Designing a Minibinder for Arsenate Reductase

The target is arsenate reductase from Stagnihabitans tardus, or possibly one domain of it: MTILGLSTCDTTKLALKTLTQKGIEARLRDIRAEPLSDQEIDRIVMEFGDRAVNKQSTTYRSFSAFLRESEPEAQIKAQAAVMKRPVITDGTTWTLGWTPETEARWS

The starting binder has 80 residues: GVSEAEYQAALAKYSPKEIAEARKDFEKDFNIVYRSLEQEYAVLLMAKHRKGIKLTPAERAAILNAAAGRGKGKKKKKNQ

Predicted starting complex, target first:
């Protein structure tokens, strides 16, 4: 399974640490080093809609009016840092964030 | 793609100040320094948007495609 996020993100690091301590094989994919494809972004937005976008982030707050009114796919394609982290997948199942429910799903 | 003639016709519609503000928006939104004619035309479409003139779906797509490089072949861009 792959954890999509930033290596500097505390929640992403916690997800990796917790799953690894449980003996579950997981790889952190830093999306700055290995960017999401357009198809991966479209899939994430298909699963989560606008929930995938962190509207409280400094990245989102820096958007022009043009980009703020654009669809979530366009926002994440423009600046991947606006996406909520982590996103966790095995290719079939996709989850957003790190919650007790998400942890139970991957454990 | 956009021709030089199409670009010049659009360019004539906006003041240098309007273009400079739209260019700042484009650079902020897409975190790139543009160099293509398509990206220069996208700046003018953003100037149209900044003036409150509604963009068509095709015009919105033109901005987004120019930012991604899709109008002239793909190029890698670093996220920063």
């Amino acid at each position: 399974m792959t954890i999509l996020g930033l290596s500097t993100c505390d929640t992403t690091k916690l997800a990796l640490k917790t799953l690894t301590q449980k003996g579950i094989e997981a790889r952190l994919r830093d999306i700055r080093a290995e960017p999401l494809s357009d198809q991966e972004i479209d899939r994430i937005v298909m699963e989560f809609g606008d929930r995938a976008v962190n509207k409280q982030s400094t990245t989102y707050r820096s958007f022009s009016a043009f980009l703020r009114e654009s669809e979530p796919e366009a926002q994440i394609k423009a600046q991947a840092a606006v996406m909520k982290r982590p996103v966790i997948t095995d290719g079939t199942t996709w989850t957003l964030g790190w919650t007790p429910e998400t942890e139970a799903r991957w454990s | 793609g956009v021709s030089e003639a199409e670009y010049q016709a659009a360019l004539a519609k906006y003041s240098p100040k309007e273009i400079a503000e739209a260019r700042k928006d484009f650079e902020k939104d897409f975190n790139i320094v543009y160099r293509s004619l398509e990206q220069e035309y996208a700046v003018l479409l953003m100037a149209k948007h900044r003036k409150g003139i509604k963009l068509t779906p095709a015009e919105r797509a033109a901005i987004l495609n120019a930012a991604a490089g899709r109008g002239k072949g793909k190029k890698k861009k670093k996220n920063q």

The site lies mainly between target residues Ser62 and Gln79. On binder helix 2, Asp25 and Asp29 meet target Ser64, the backbones of Lys28 and Asp29 hydrogen-bond to target Gln79, and Phe30 rests on target Ala78. Binder Met46, His49, Leu55, Arg60, Ile63 and Leu64 surround target Phe66, with His49 and Arg60 also reaching target Glu69.

All structures and binding outcomes here are computed rather than measured. Each variant adds mutations to the parent sequence, meaning the best binder so far.

Problem: What happens with D29W and F30Y in helix 2, plus N79Q near the binder's end?

Solution: Predicted binding is reduced. In the parent sequence, Asp29 hydrogen-bonds to both the backbone and side chain of target Ser64, an arrangement tryptophan probably cannot copy. The variant has no reliable placement, so the effects of the three mutations cannot be separated.

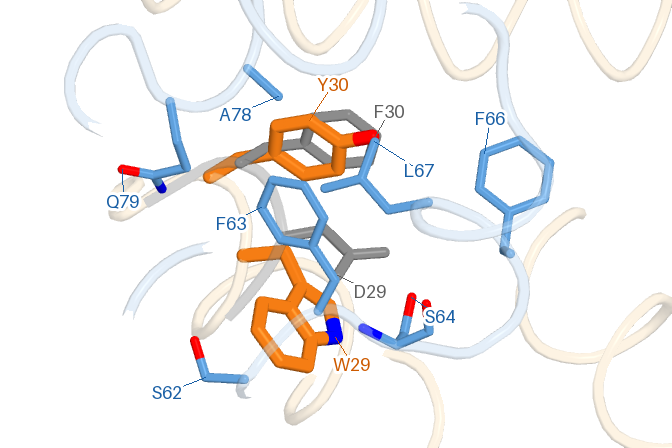
D29W and F30Y near target Ser64, Ala78 and Gln79, with old side chains gray, new ones orange and target residues blue. Throughout, dashed lines are the polar contacts of just the one model drawn; the text follows the consensus of the predictions, so the two can differ.

Problem: How does the binder fare with D25T, D29T and I63E?

Solution: It is a far poorer predicted binder, with an uncertain position on the target. Both aspartates beside target Ser64 are gone, and a charge replaces the isoleucine against target Phe66. Either change could be costly.

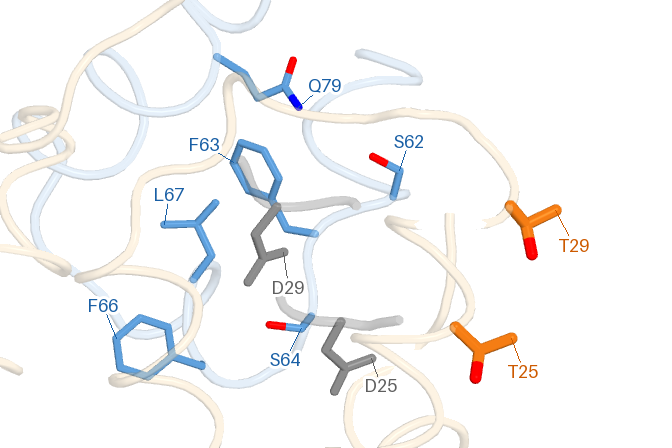
D29T and D25T, overlaid on the parent's pose, beside target Ser64 and Leu67.

Problem: What do D25K, D29E and N79K do together?

Solution: The variant is far inferior by the score, and no dependable complex emerges. Binder Asn79 has no lasting contact to lose, so suspicion falls on the reversed charge and lengthened acid next to target Ser64.

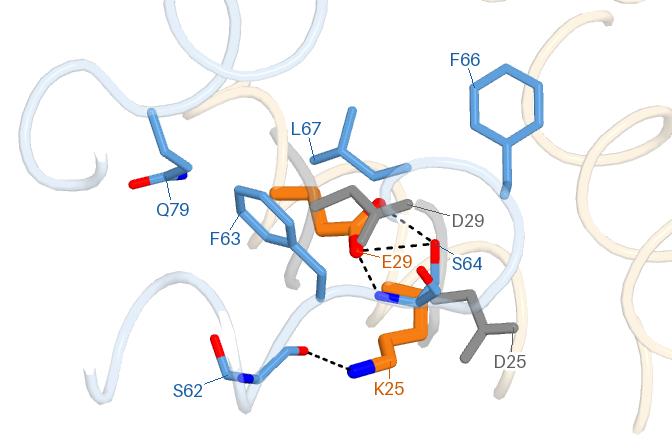
D29E and D25K with target Ser62, Ser64 and Leu67.

Problem: What if D29E comes with M46Y in helix 3 and R60E in helix 4?

Solution: Predicted binding is greatly reduced, and the pose is unresolved. Besides altering Asp29, this variant enlarges a side chain touching target Phe66 and removes the positive charge that pairs with target Glu69. No single mutation can be blamed.

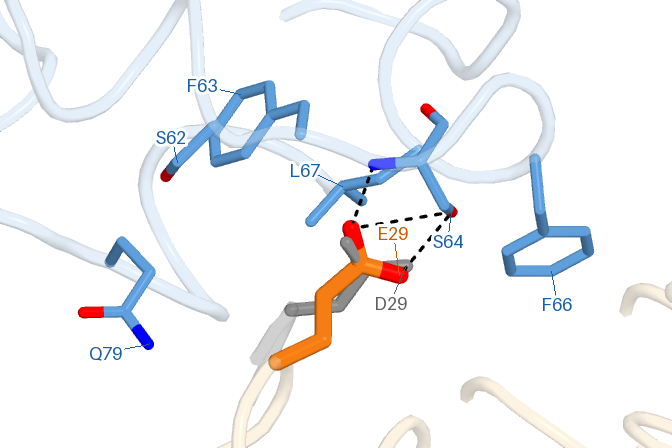
D29E beside target Ser64, Leu67 and Gln79.

Problem: How do K28H, R60M and I63W compare with the parent sequence?

Solution: They give a much poorer predicted binder that cannot be placed with confidence. Asp29 is intact, so that residue alone is not enough. Tryptophan may crowd target Phe66 where Ile63 fits, though the other mutations may contribute.

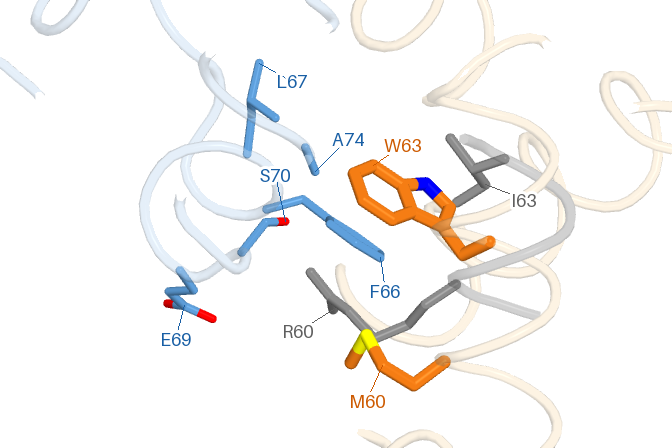
I63W and R60M near target Phe66, Glu69 and Ser70.

Problem: What does D29Q do by itself?

Solution: Predicted binding is sharply reduced, leaving no trustworthy pose. Aspartate's short, charged side chain accepts hydrogen bonds from target Ser64 while lying against target Leu67. Glutamine is polar too, but longer and neutral, and apparently cannot stand in.

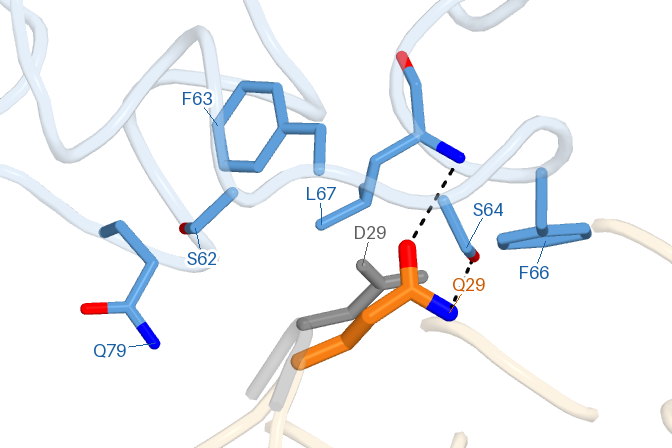
D29Q with target Ser64 and Leu67.

Problem: What is the effect of K51R in helix 3?

Solution: Predicted binding is essentially unchanged. Neither lysine nor arginine keeps hold of the target here, and the charge is conserved. The mutation is not kept.

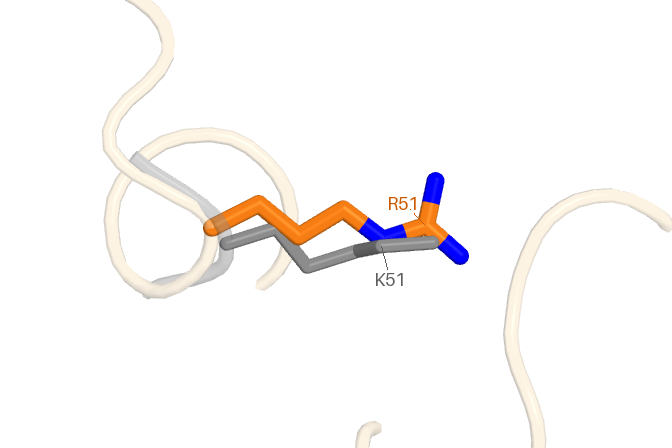
K51R, with no target residue close enough to draw.

Problem: How does a hydrophobic replacement, D29L, perform?

Solution: By the score it is far inferior, and its placement is unclear. Leucine branches much as aspartate does, but its side chain cannot hydrogen-bond. This suggests that shape alone does not satisfy target Ser64.

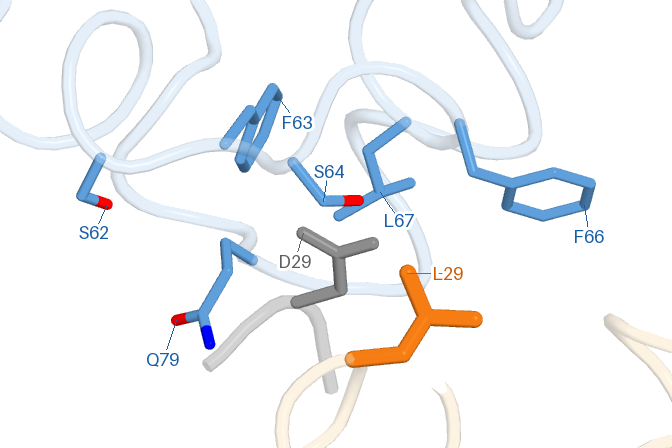
D29L near target Ser64 and Leu67.

Problem: What follows from trimming a side chain with R60A?

Solution: Predicted binding stays about the same. The salt bridge to target Glu69 and hydrogen bond to target Ser70 disappear, while alanine still touches target Phe66 and binder Phe30 gains contact with target Leu67. Those polar links seem dispensable, or their loss is offset. The starting binder remains the parent sequence.

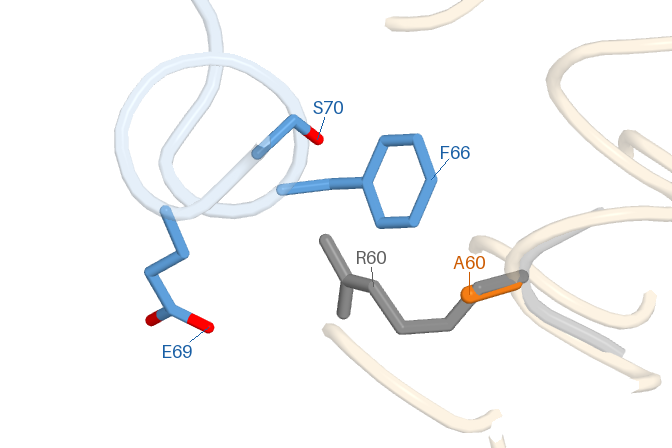
R60A with target Phe66, Glu69 and Ser70.

Problem: What about N31K, in the loop after helix 2?

Solution: This is a better predicted binder, and it becomes the parent sequence. Asparagine only grazes target Gln79, whereas lysine settles against it, plausibly because of its longer reach.

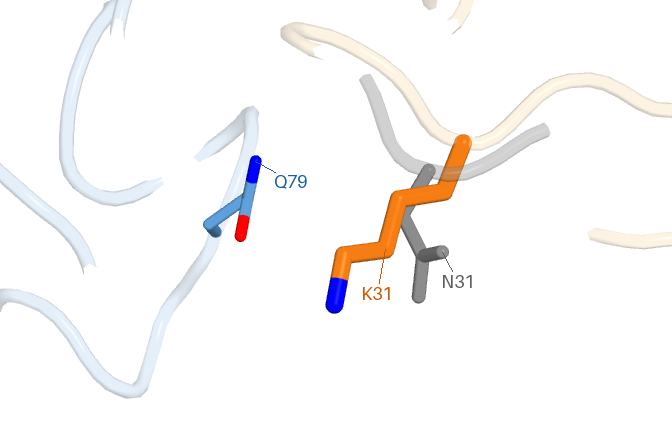
N31K beside target Gln79.

Problem: How does D29E fare alone?

Solution: Predicted binding is greatly reduced, with no convincing complex. Glutamate keeps the charge and adds just one methylene group, so the hydrogen bonds to target Ser64 probably depend on aspartate's exact length.

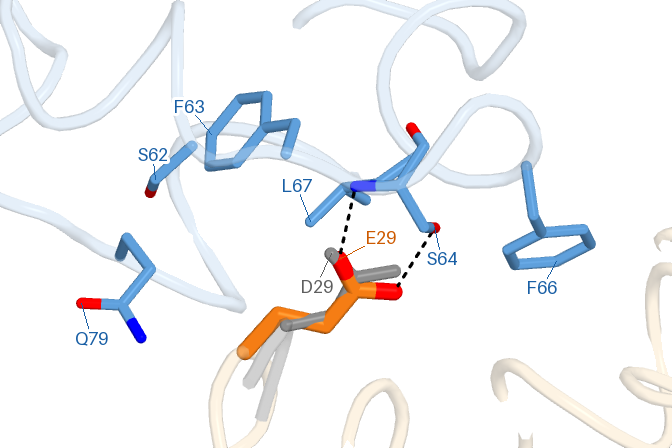
D29E near target Ser64, Leu67 and Gln79.

Problem: What does K51R do with Lys31 present?

Solution: Predicted binding is improved, and K51R joins the parent sequence. Position 51 has no steady target partner before or after, so the contacts explain neither the gain nor the difference from the earlier neutral result.

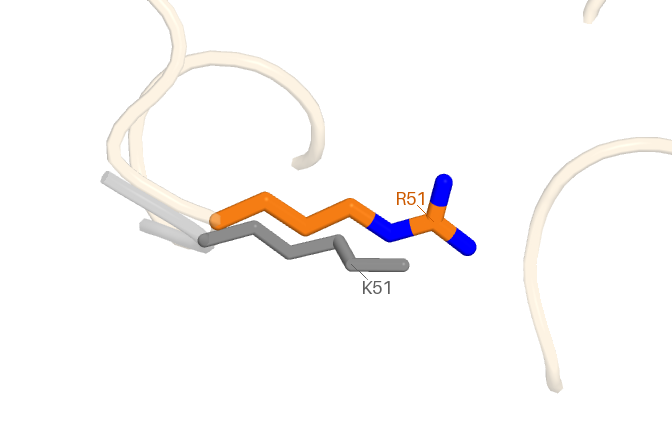
K51R, with no target residue within drawing range.

Problem: What comes of combining D25E, K28L and R60E?

Solution: The variant is inferior by the score. Glu25 still touches target Ser64, and Leu28 keeps the backbone hydrogen bond to target Gln79 but loses contact with target Ser62. Glu60 rests on target Phe66, without arginine's salt bridge to target Glu69. Since R60A is tolerated, repulsion from Glu69 or the lost Ser62 contact seems a likelier cause than the missing bridge.

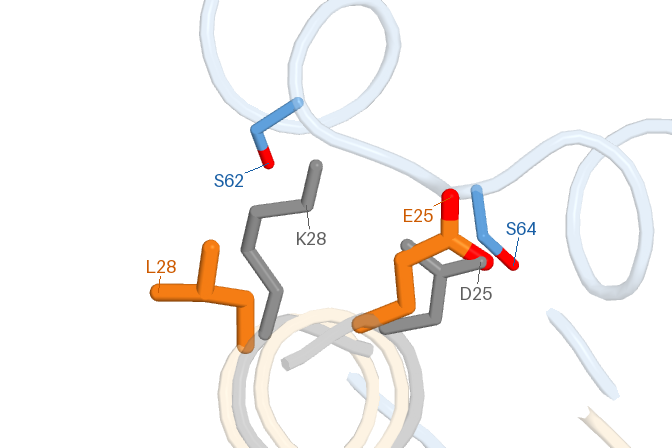
K28L and D25E beside target Ser62 and Ser64.

Problem: How does the binder respond to L64A in helix 4?

Solution: It becomes a far poorer predicted binder. Binder Leu64 lies against target Phe66 and Ala74, and alanine holds neither. A new contact between binder Lys28 and target Ser64 evidently does not replace that hydrophobic packing.

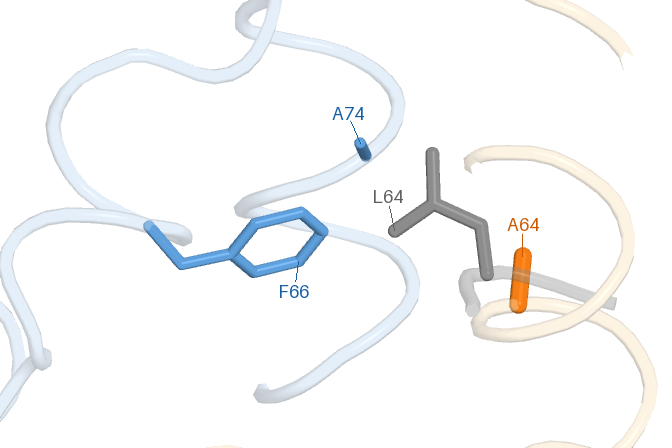
L64A with target Phe66 and Ala74.

Problem: What results from K28R in helix 2, Y34P in a loop and G69N in helix 4?

Solution: The variant is far superior by the score, and all three mutations enter the parent sequence. Arg28, like lysine, touches target Ser62 and hydrogen-bonds through its backbone to target Gln79. Binder positions 34 and 69 make no lasting contact either way, so the contacts leave the gain unexplained. Adding proline and removing glycine might stiffen the binder, but no mutation can be credited individually.

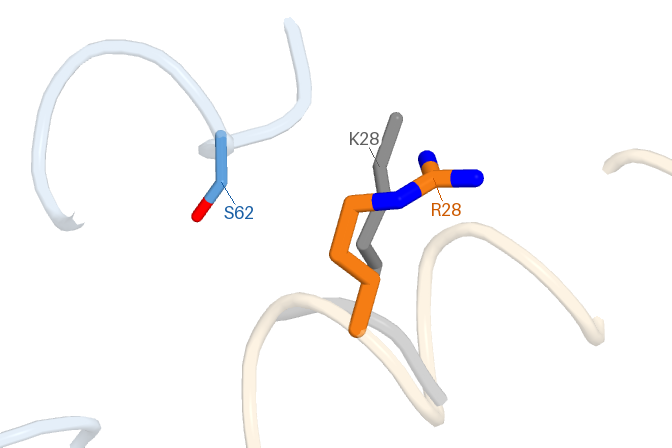
K28R next to target Ser62.

Problem: Where do R28W, M46W and I63R lead?

Solution: Predicted binding is strongly reduced, and the binder's position becomes uncertain. Bulky rings replace flexible side chains at target Ser62 and Phe66, and a charge replaces the isoleucine against Phe66. Crowding and the cost of burying a charge are both plausible causes.

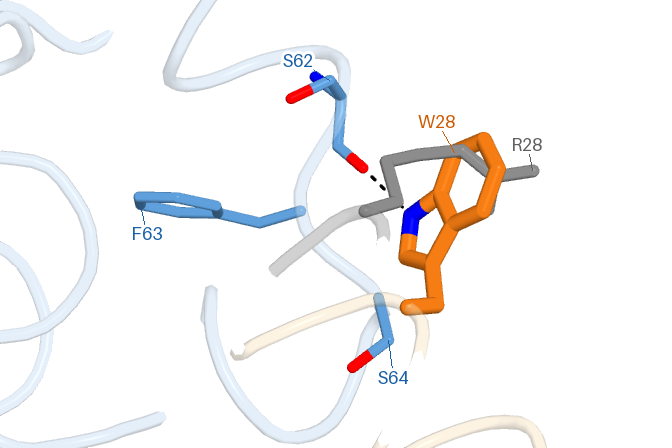
R28W near target Ser62, Phe63 and Ser64.

Problem: What is the outcome of D29A, R60M and L64R?

Solution: This is a much poorer predicted binder, without a reliable pose. Arg60 only rests on target Phe66 in this parent sequence, a role methionine might fill. Losing binder Asp29 and Leu64 is the likelier cause, as each is sensitive to mutation on its own.

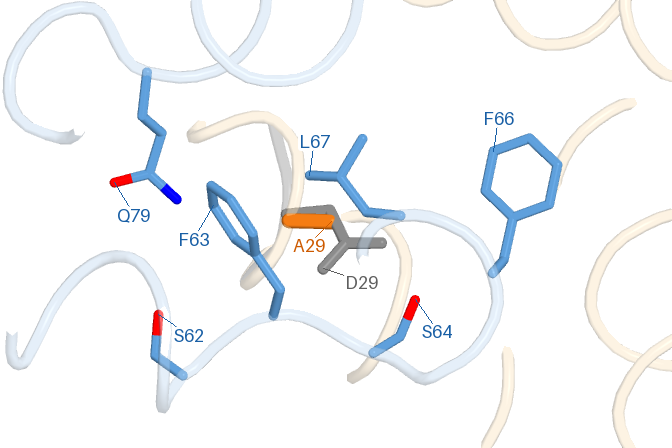
D29A, overlaid on the parent's pose, beside target Ser64 and Leu67.

The best design carries K28R, N31K, Y34P, K51R and G69N. It is a far better predicted binder than the start, with a confidently modelled interface.

Its sequence is: GVSEAEYQAALAKYSPKEIAEARKDFERDFKIVPRSLEQEYAVLLMAKHRRGIKLTPAERAAILNAAANRGKGKKKKKNQ

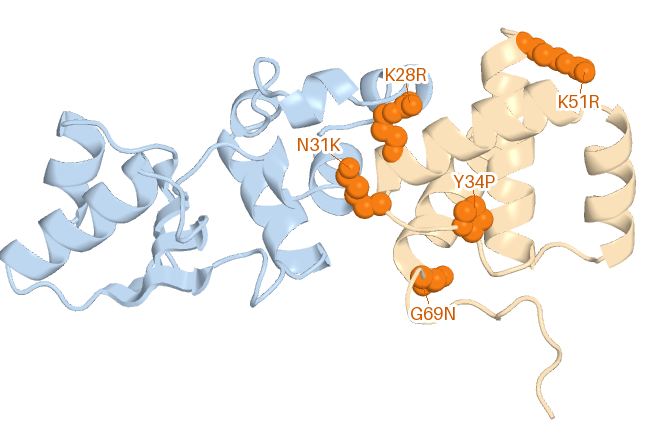
The final complex, with the target pale blue, the binder pale orange and side chains that differ from the start as orange spheres.

For this target, the predictions favor two anchors. One is aspartate at binder position 29, hydrogen-bonded to target Ser64, where glutamate, glutamine and leucine each fall far short. The other is a largely hydrophobic cradle for target Phe66, formed by binder Met46, His49, Leu55, Ile63 and Leu64. Of these, only Leu64 is tested alone, and it appears to need its nonpolar bulk.

Around those anchors, the predictions favor lysine at binder position 31 against target Gln79, Arg51 in the presence of that lysine, and Arg28, Pro34 and Asn69 as a set. Binder position 60 can do without its salt bridge. They disfavor replacing Asp29 or shrinking Leu64 and, on the weaker evidence of combined mutations, placing large aromatic rings at binder positions 46 and 63 or charges at 63 and 64.